# Reading an antibody interface with ThiS

The surface considered here lies on ThiS, a sulfur carrier protein from Eubacteriales. It combines strands and neighbouring loops, with charged and polar side chains interspersed among aromatic and aliphatic ones. The binder is an antibody Fv.

Target sequence: MVLNNRPYPDWHEGLTIRGVMEHMKFTWPKLVVKVNGQLVWPEDYDKVTLEEADDLKIYHLLGGG

Starting design: VH: QVQLVQSGAEVKKPGASVKVSCKASGYTFTDYGINWVRQAPRQGLEWMGMIITDSGNTRYAQKFKDRVTMTRDTSTSTVYMELSSLRSEDTAVYYCARLLEYTEGNAKNYWGQGTLVTVSS VL: DIVMTQTPLSLSVTPGQPASISCRSSESIVDATGIAELYWYLHKPGQPPQLLIYLNKNLASGVPDRFSGSGSGTDFTLKISRVEAEDVGVYYCMQDLTGLYTFGGGTKVEIK

The two are predicted to dock like this:
């Protein structure tokens, strides 16, 4: 699995977007999440499970800073 | 300092294969994927694929998926790109790169010096 | 694969004048929050490619503010407000919607 164009080493079956955010300690107040180019809303972070081949993007909305 | 150092120029005949190496230094090799991008003479940049250096899993552009193999050796911090069934249009400079890495809202790129592969009959 | 189409193929620009480069994607690469997976590179002769713009609107580190990106949906533009001699090279757009990258065909910028 790739997170923000980097290998995510701790992928396992059943891993959720919320699980990635907790592991990476992403505490930003405003996030954008895309899985394979599809936007995922906050209510689905605990429901969407990630596959080993997935491309995950998590952006902080404060711009390029 | 992050460095990506590639193997030297190669001359090949049509139908042969080429294997280009890219040695990484200055960072934890398994934390970052390595991409391969080429540029033929008078042509644009062309992404070929990437390797996840930790798992060895690969993603290939559709154009190359039947001819390209990317591998890595974690003990030497080195990735390899092998392109088979070479044609004259495969003459290009081949780059390895760490692309589009987002760290604290900043995107970073690191490129190797490029490797010229010449395919001539 | 998402095809990226650039126009024009080349520009010849008087120093100090603006330049504008168009890039079109074969499908939308912009999400509902307005973030586009669009990147601009400059490839100067004898150097590796250099990232100029990421996520359509953000300057990469060390890139002067005379460069700007705009656009939405499938239509994107790189602008150089005042072209300088150091800006000579081939400009590429690139998309990364799914981790399968594609580059545009390139736009050569020359000083006349």
């Amino acid at each position: 699995m790739v997170l923000n164009n980097r290998p995510y080493p701790d992928w396992h079956e059943g891993l959720t977007i919320r699980g990635v955010m907790e592991h990476m300690k992403f505490t930003w107040p405003k996030l954008v999440v895309k899985v394979n180019g599809q936007l995922v809303w906050p209510e689905d972070y605990d429901k969407v499970t990630l596959e080993e081949a997935d491309d995950l993007k998590i952006y902080h909305l404060l711009g390029g800073g | 300092q992050v460095q990506l150092v590639q193997s030297g120029a190669e001359v090949k005949k049509p139908g042969a294969s080429v294997k280009v190496s890219c040695k990484a230094s200055g960072y934890t090799f398994t934390d970052y994927g390595i991409n391969w991008v080429r540029q033929a003479p008078r042509q644009g940049l062309e992404w070929m694929g990437m390797i996840i250096t930790d798992s060895g899993n690969t993603r290939y552009a559709q154009k190359f998926k039947d001819r390209v193999t990317m591998t890595r050796d974690t003990s030497t911090s080195t990735v390899y790109m092998e392109l088979s069934s070479l044609r004259s249009e495969d003459t290009a400079v081949y780059y390895c790169a760490r692309l589009l890495e987002y760290t604290e809202g900043n995107a970073k790129n690191y490129w190797g010096q490029g490797t010229l592969v010449t395919v001539s009959s | 694969d998402i095809v990226m189409t650039q126009t024009p193929l080349s520009l010849s620009v008087t120093p100090g004048q603006p330049a504008s480069i168009s890039c079109r994607s074969s499908e939308s690469i912009v999400d509902a929050t307005g973030i586009a997976e669009l990147y601009w590179y400059l490839h100067k002769p004898g150097q590796p490619p250099q990232l100029l713009i990421y996520l359509n609107k953000n300057l990469a580190s060390g890139v002067p503010d005379r460069f700007s990106g705009s656009g939405s949906g499938t239509d994107f533009t790189l602008k150089i407000s005042r072209v300088e001699a150091e800006d000579v090279g081939v400009y590429y757009c690139m998309q990364d919607l799914t981790g399968l990258y594609t580059f545009g065909g390139g736009t050569k910028v020359e000083i006349k």

All structures and outcomes here come from computation, and no experiment supports them. Residues are numbered sequentially along each chain, not by an antibody scheme. Each trial modifies the working design, the best so far, and is judged against it.

## CDR-H1, CDR-H2 and the light-chain loops

Problem 1. The starting design has no dependable placement on ThiS, so its contacts are unknown. What does heavy-chain p.Tyr32Gly do in CDR-H1?

Solution. The replacement is predicted to be harmful. The placement stays uncertain, so contacts cannot explain the result, although glycine removes an aromatic surface and may loosen the loop.

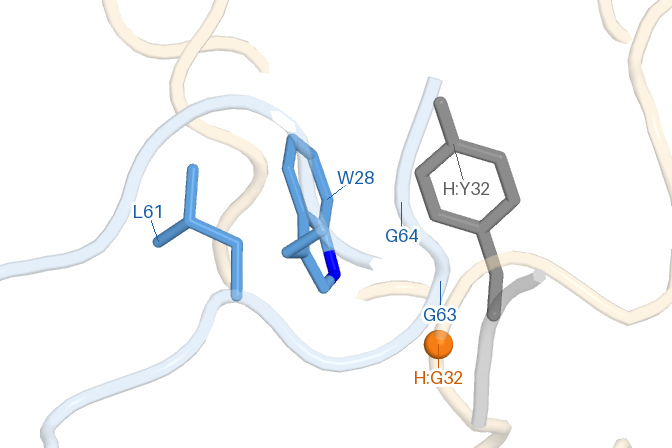
Heavy-chain p.Tyr32Gly is overlaid near target Trp28, Leu61, Gly63 and Gly64, with the old side chain gray, the new residue orange and the target blue. Dashes in these pictures mark polar contacts in a single prediction; the text follows the consensus of the predictions, so the two can differ.

Problem 2. Heavy-chain p.Asp54Pro + p.Arg59Glu alters two CDR-H2 residues with no known partners. How does the pair fare?

Solution. It is expected to reduce affinity, and no reliable contacts emerge. Proline restricts the backbone and glutamate reverses a charge; either could be responsible.

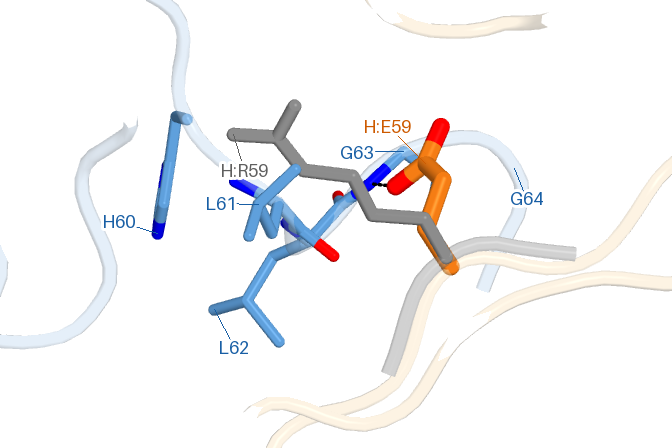
An overlay shows heavy-chain p.Arg59Glu near target His60, Leu61 and Leu62.

Problem 3. What follows from heavy-chain p.Asn57His + light-chain p.Asp31Trp, at CDR-H2 and CDR-L1 sites whose contacts are unresolved?

Solution. Predicted affinity falls. Both replacements add rings and one removes a negative charge, but the complex is too uncertain to reveal a cause.

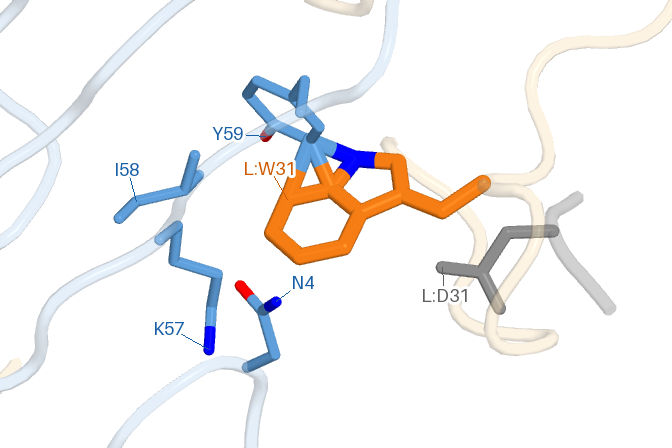
An overlay shows light-chain p.Asp31Trp near target Asn4, Lys57, Ile58 and Tyr59.

Problem 4. Light-chain Thr98 in CDR-L3 has no assignable partner. What is the effect of p.Thr98Gln?

Solution. This is predicted to be harmful, so the start remains the working design. A longer, more flexible side chain may fit poorly, though there is no trustworthy geometry to check.

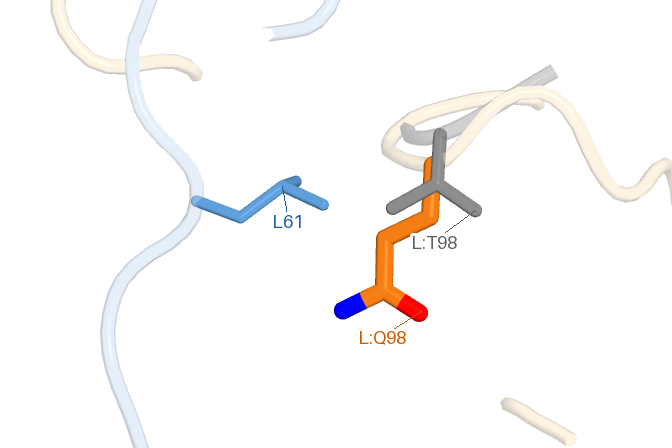
An overlay shows light-chain p.Thr98Gln near target Leu61.

## Around CDR-L1

Problem 5. Light-chain p.Glu37Asp shortens an acidic CDR-L1 side chain whose contacts are unknown. Does one methylene matter?

Solution. The replacement is expected to enhance affinity and enters the working design. The Fv now has a credible placement, in which light-chain Asp37 forms a salt bridge with target Lys34 and a hydrogen bond to target Tyr59. The shorter side chain probably holds its carboxylate at a suitable distance from both.

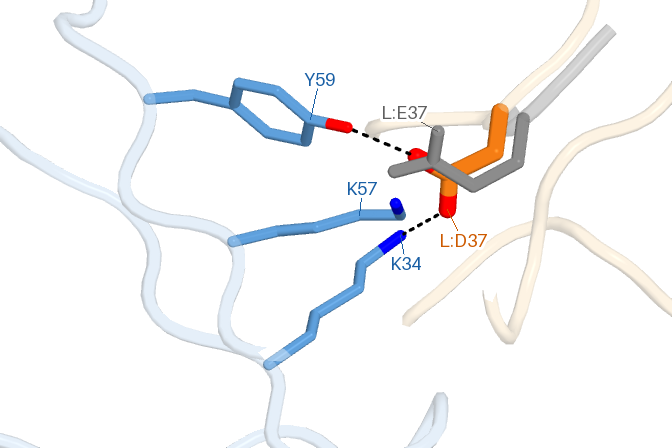
Light-chain p.Glu37Asp is shown with target Lys34, Lys57 and Tyr59.

Problem 6. Light-chain Asp31 lies against target Lys34 and Leu39, forming a salt bridge with the lysine. In CDR-L3, light-chain Tyr101 hydrogen-bonds to target Asn5. What does p.Asp31Leu + p.Tyr101Arg do?

Solution. The pair is predicted to be very harmful, and the placement becomes unreliable. Leucine cannot keep the salt bridge, which is a plausible cause, but the arginine's share cannot be separated.

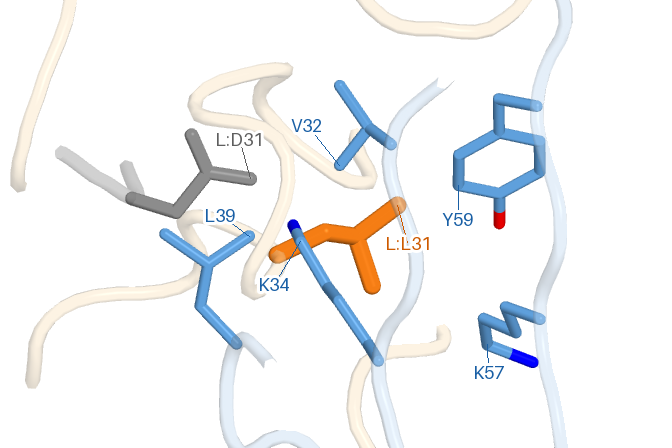
Light-chain p.Asp31Leu is overlaid near target Val32, Lys34 and Leu39.

Problem 7. Light-chain Ile29 in CDR-L1 only grazes target Lys34. How does the isomeric replacement p.Ile29Leu fare?

Solution. It is expected to reduce affinity sharply, leaving no well-defined complex. So faint a contact does not explain the loss. Isoleucine's branching may instead support the loop that presents light-chain Asp31 and Asp37.

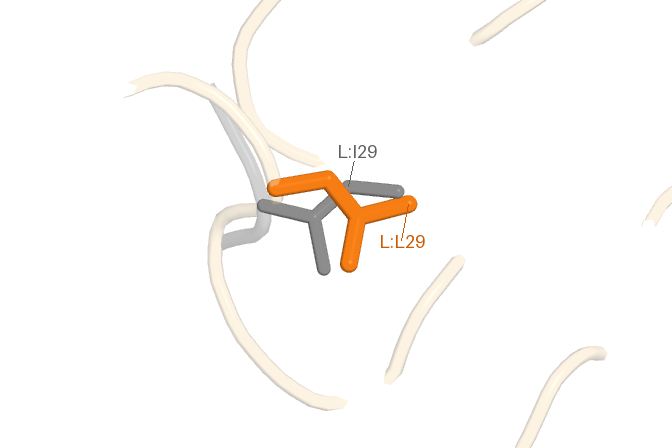
Light-chain p.Ile29Leu is shown with no target residue near enough to draw.

## The heavy-chain loops and CDR-L3

Problem 8. Heavy-chain Tyr32 rests against target Arg6 and hydrogen-bonds to it, while heavy-chain Gly105 in CDR-H3 brushes target Leu62. What comes of p.Tyr32Val + p.Gly105Tyr?

Solution. Together they are predicted to be harmful. Heavy-chain Tyr105 settles against target Leu62, and heavy-chain Tyr102 gains contact with target Asn5. However, the new valine scarcely reaches target Arg6 and Pro7, and heavy-chain Arg59 and Glu101 lose their packing against target Val2 and Arg6, respectively. The losses seem to outweigh the gains.

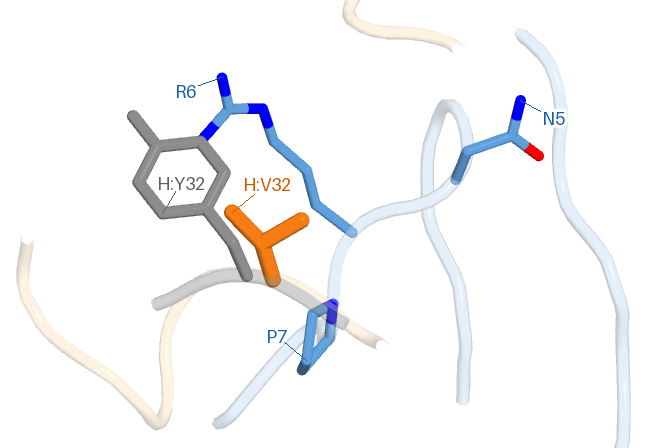
Heavy-chain p.Tyr32Val is shown with target Asn5, Arg6 and Pro7.

Problem 9. Heavy-chain Asp54 skims target Pro9, and light-chain Thr98 sits against target Asn36. What happens with heavy-chain p.Asp54Trp + light-chain p.Thr98Val?

Solution. A large drop in affinity is predicted, and contacts can no longer be assigned. Tryptophan may be too bulky, or threonine's hydroxyl may matter beside the polar asparagine.

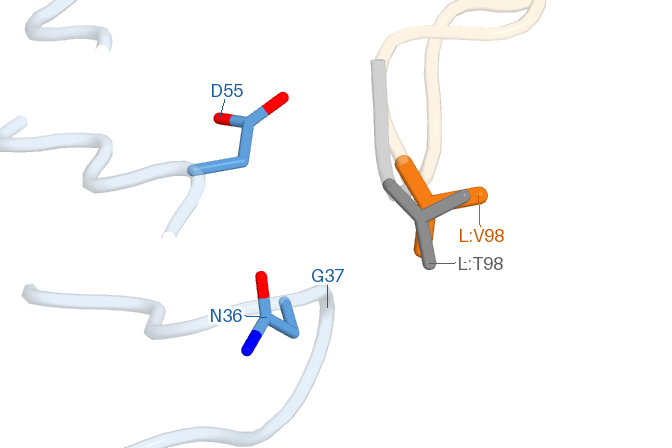
Light-chain p.Thr98Val is shown with target Asn36, Gly37 and Asp55.

Problem 10. Light-chain Tyr101 hydrogen-bonds to target Asn5. What does p.Tyr101Lys do?

Solution. This replacement is predicted to be very helpful and is carried forward. Lysine keeps the bond to target Asn5, and light-chain Asp96 gains a backbone hydrogen bond to target Lys57. A slimmer, flexible donor may let CDR-L3 settle better. Arginine in trial 6 is also positive, but it has a different shape and comes with a second replacement, so the role of charge stays open.

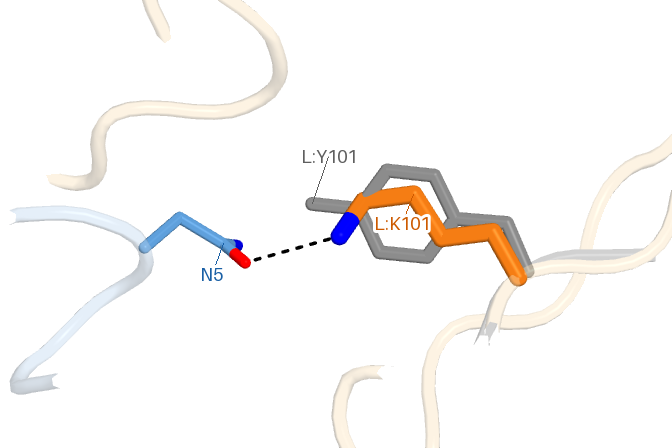
Light-chain p.Tyr101Lys is shown with target Asn5.

Problem 11. Heavy-chain Asp54 lightly touches target Pro7 and Pro9. Heavy-chain Arg59 leans on target Val2, hydrogen-bonds to the backbone of target Ala53 and Asp54, and forms a salt bridge with target Asp55. How does heavy-chain p.Asp54Val + p.Arg59Tyr fare?

Solution. It is expected to reduce affinity greatly. The Fv shifts, leaving the valine without a stable partner and the tyrosine against target Leu39 and Trp41. Heavy-chain Glu104 loses its packing with target Trp28, as does light-chain Ala32 with target Trp41. Loss of the arginine's polar network is a likely contributor, though it is not tested alone.

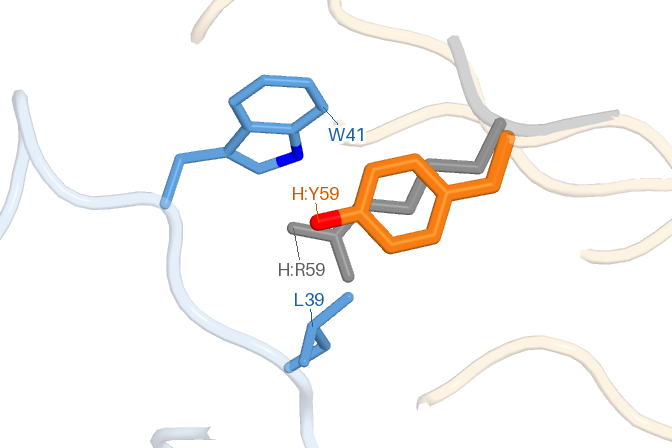
An overlay shows heavy-chain p.Arg59Tyr near target Leu39 and Trp41.

Problem 12. Heavy-chain Gly33 in CDR-H1 just reaches target Pro7. Light-chain Asp96 hydrogen-bonds to target Asn5 and holds target Lys57 through a salt bridge and a backbone hydrogen bond. What does heavy-chain p.Gly33Leu + light-chain p.Asp96Leu do?

Solution. The combination is predicted to be very harmful. Heavy-chain Leu33 fits against target Val2, Asn5 and Pro7, but light-chain Leu96 retains only the backbone bond. Light-chain Leu97 gains a backbone bond to target Lys57, while heavy-chain Arg59 loses contacts with target Val2 and Asp54, and heavy-chain Glu101 with target Arg6. Added nonpolar contact apparently cannot repay these losses.

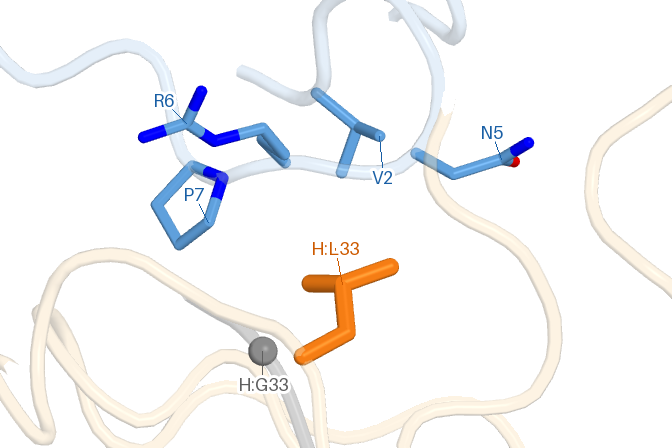
Heavy-chain p.Gly33Leu is shown with target Val2, Asn5, Arg6 and Pro7.

Problem 13. Light-chain p.Asp96Glu lengthens the acid that links target Asn5 and Lys57. What is the result?

Solution. Expected affinity falls steeply, and the Fv has no convincing placement. Since the charge is unchanged, this site probably depends on aspartate's exact reach.

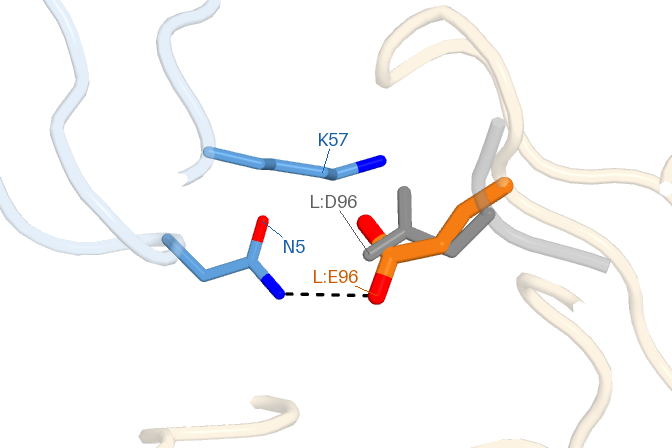
Light-chain p.Asp96Glu is shown with target Asn5 and Lys57.

## Around CDR-H3

Problem 14. Heavy-chain Gly33 grazes target Pro7, and heavy-chain Glu104 in CDR-H3 lies against target Trp28 with a hydrogen bond. What follows from p.Gly33Ala + p.Glu104Tyr?

Solution. The pair is predicted to be helpful, and both join the working design. Alanine makes light contact with target Asn5 and Pro7. Tyrosine gives up the hydrogen bond but spreads across target Trp28, His60 and Leu62. An aromatic ring plausibly suits this largely nonpolar patch, although neither replacement can take sole credit.

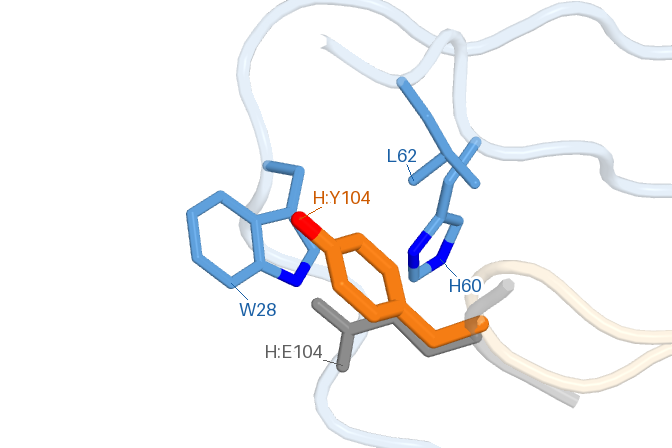
Heavy-chain p.Glu104Tyr is shown with target Trp28, His60 and Leu62.

Problem 15. Heavy-chain Glu101 in CDR-H3 rests against target Arg6, and light-chain Gly99 in CDR-L3 brushes target Asp55 and Lys57. How does heavy-chain p.Glu101Tyr + light-chain p.Gly99Gln fare?

Solution. It is expected to reduce affinity severely, with no dependable contacts left to inspect. Removing an acid beside arginine could be costly, as could crowding the glycine's site.

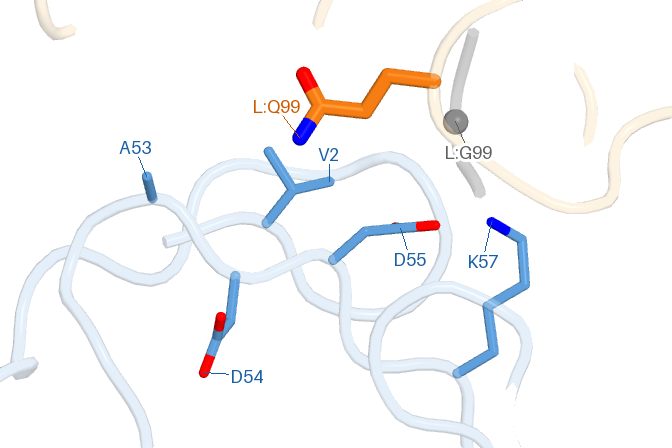
Light-chain p.Gly99Gln is shown with target Val2, Asp55 and Lys57.

Problem 16. Heavy-chain Gly105 makes marginal contact with target Leu62. What does p.Gly105Val do?

Solution. Valine is predicted to be harmful. It finds no lasting partner, and neighbouring heavy-chain Tyr104 loses its packing against target His60 and Leu62. Glycine may permit a loop shape that larger residues disfavor, which is also compatible with trial 8.

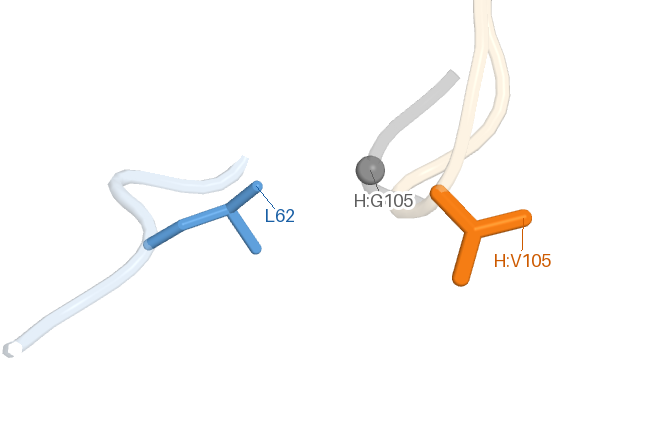
Heavy-chain p.Gly105Val is shown with target Leu62.

## The whole interface

The best design is that of trial 14, carrying heavy-chain p.Gly33Ala + p.Glu104Tyr and light-chain p.Glu37Asp + p.Tyr101Lys. It is predicted to bind far better than the start, with moderate confidence in the modelled interface.

Final design: VH: QVQLVQSGAEVKKPGASVKVSCKASGYTFTDYAINWVRQAPRQGLEWMGMIITDSGNTRYAQKFKDRVTMTRDTSTSTVYMELSSLRSEDTAVYYCARLLEYTYGNAKNYWGQGTLVTVSS VL: DIVMTQTPLSLSVTPGQPASISCRSSESIVDATGIADLYWYLHKPGQPPQLLIYLNKNLASGVPDRFSGSGSGTDFTLKISRVEAEDVGVYYCMQDLTGLKTFGGGTKVEIK

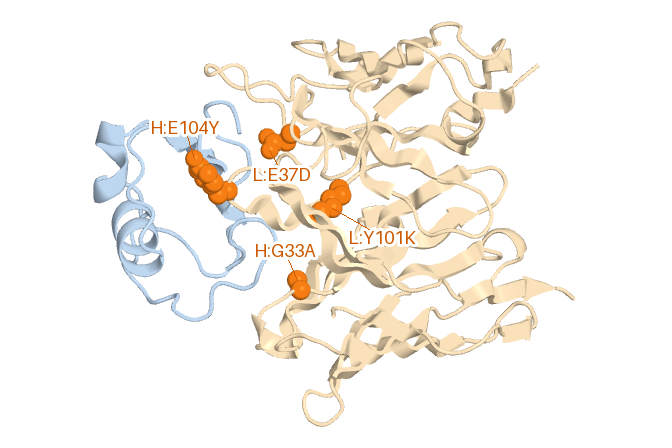
The final complex is shown with the target pale blue, the binder pale orange and the side chains that differ from the start as orange spheres.

The predictions favor short acids facing the lysines on the target's strands: light-chain Asp31 and Asp37 for target Lys34, and light-chain Asp96 for target Lys57. Nearby, light-chain Ala32, Thr33 and Ile35 cover a nonpolar surface formed by target Val32, Leu39, Trp41, Tyr59 and Leu61.

At the target's loops, the models favor hydrogen-bond donors, with light-chain Lys101 meeting target Asn5 and heavy-chain Arg59 meeting the backbone of target Ala53 and Asp54. Aromatic rings supply packing: heavy-chain Tyr32 against target Arg6, heavy-chain Tyr102 against target Asn4 and Tyr59, and heavy-chain Tyr104 across target Trp28, His60 and Leu62.

Single replacements argue against glutamate at light-chain 37 or 96, leucine at light-chain 29, glutamine at light-chain 98 and valine at heavy-chain 105. Paired trials suggest, less firmly, keeping heavy-chain 33 small and retaining heavy-chain Asp54, Arg59 and Glu101. On this surface, predicted affinity depends on side-chain length and shape even when the charge stays the same.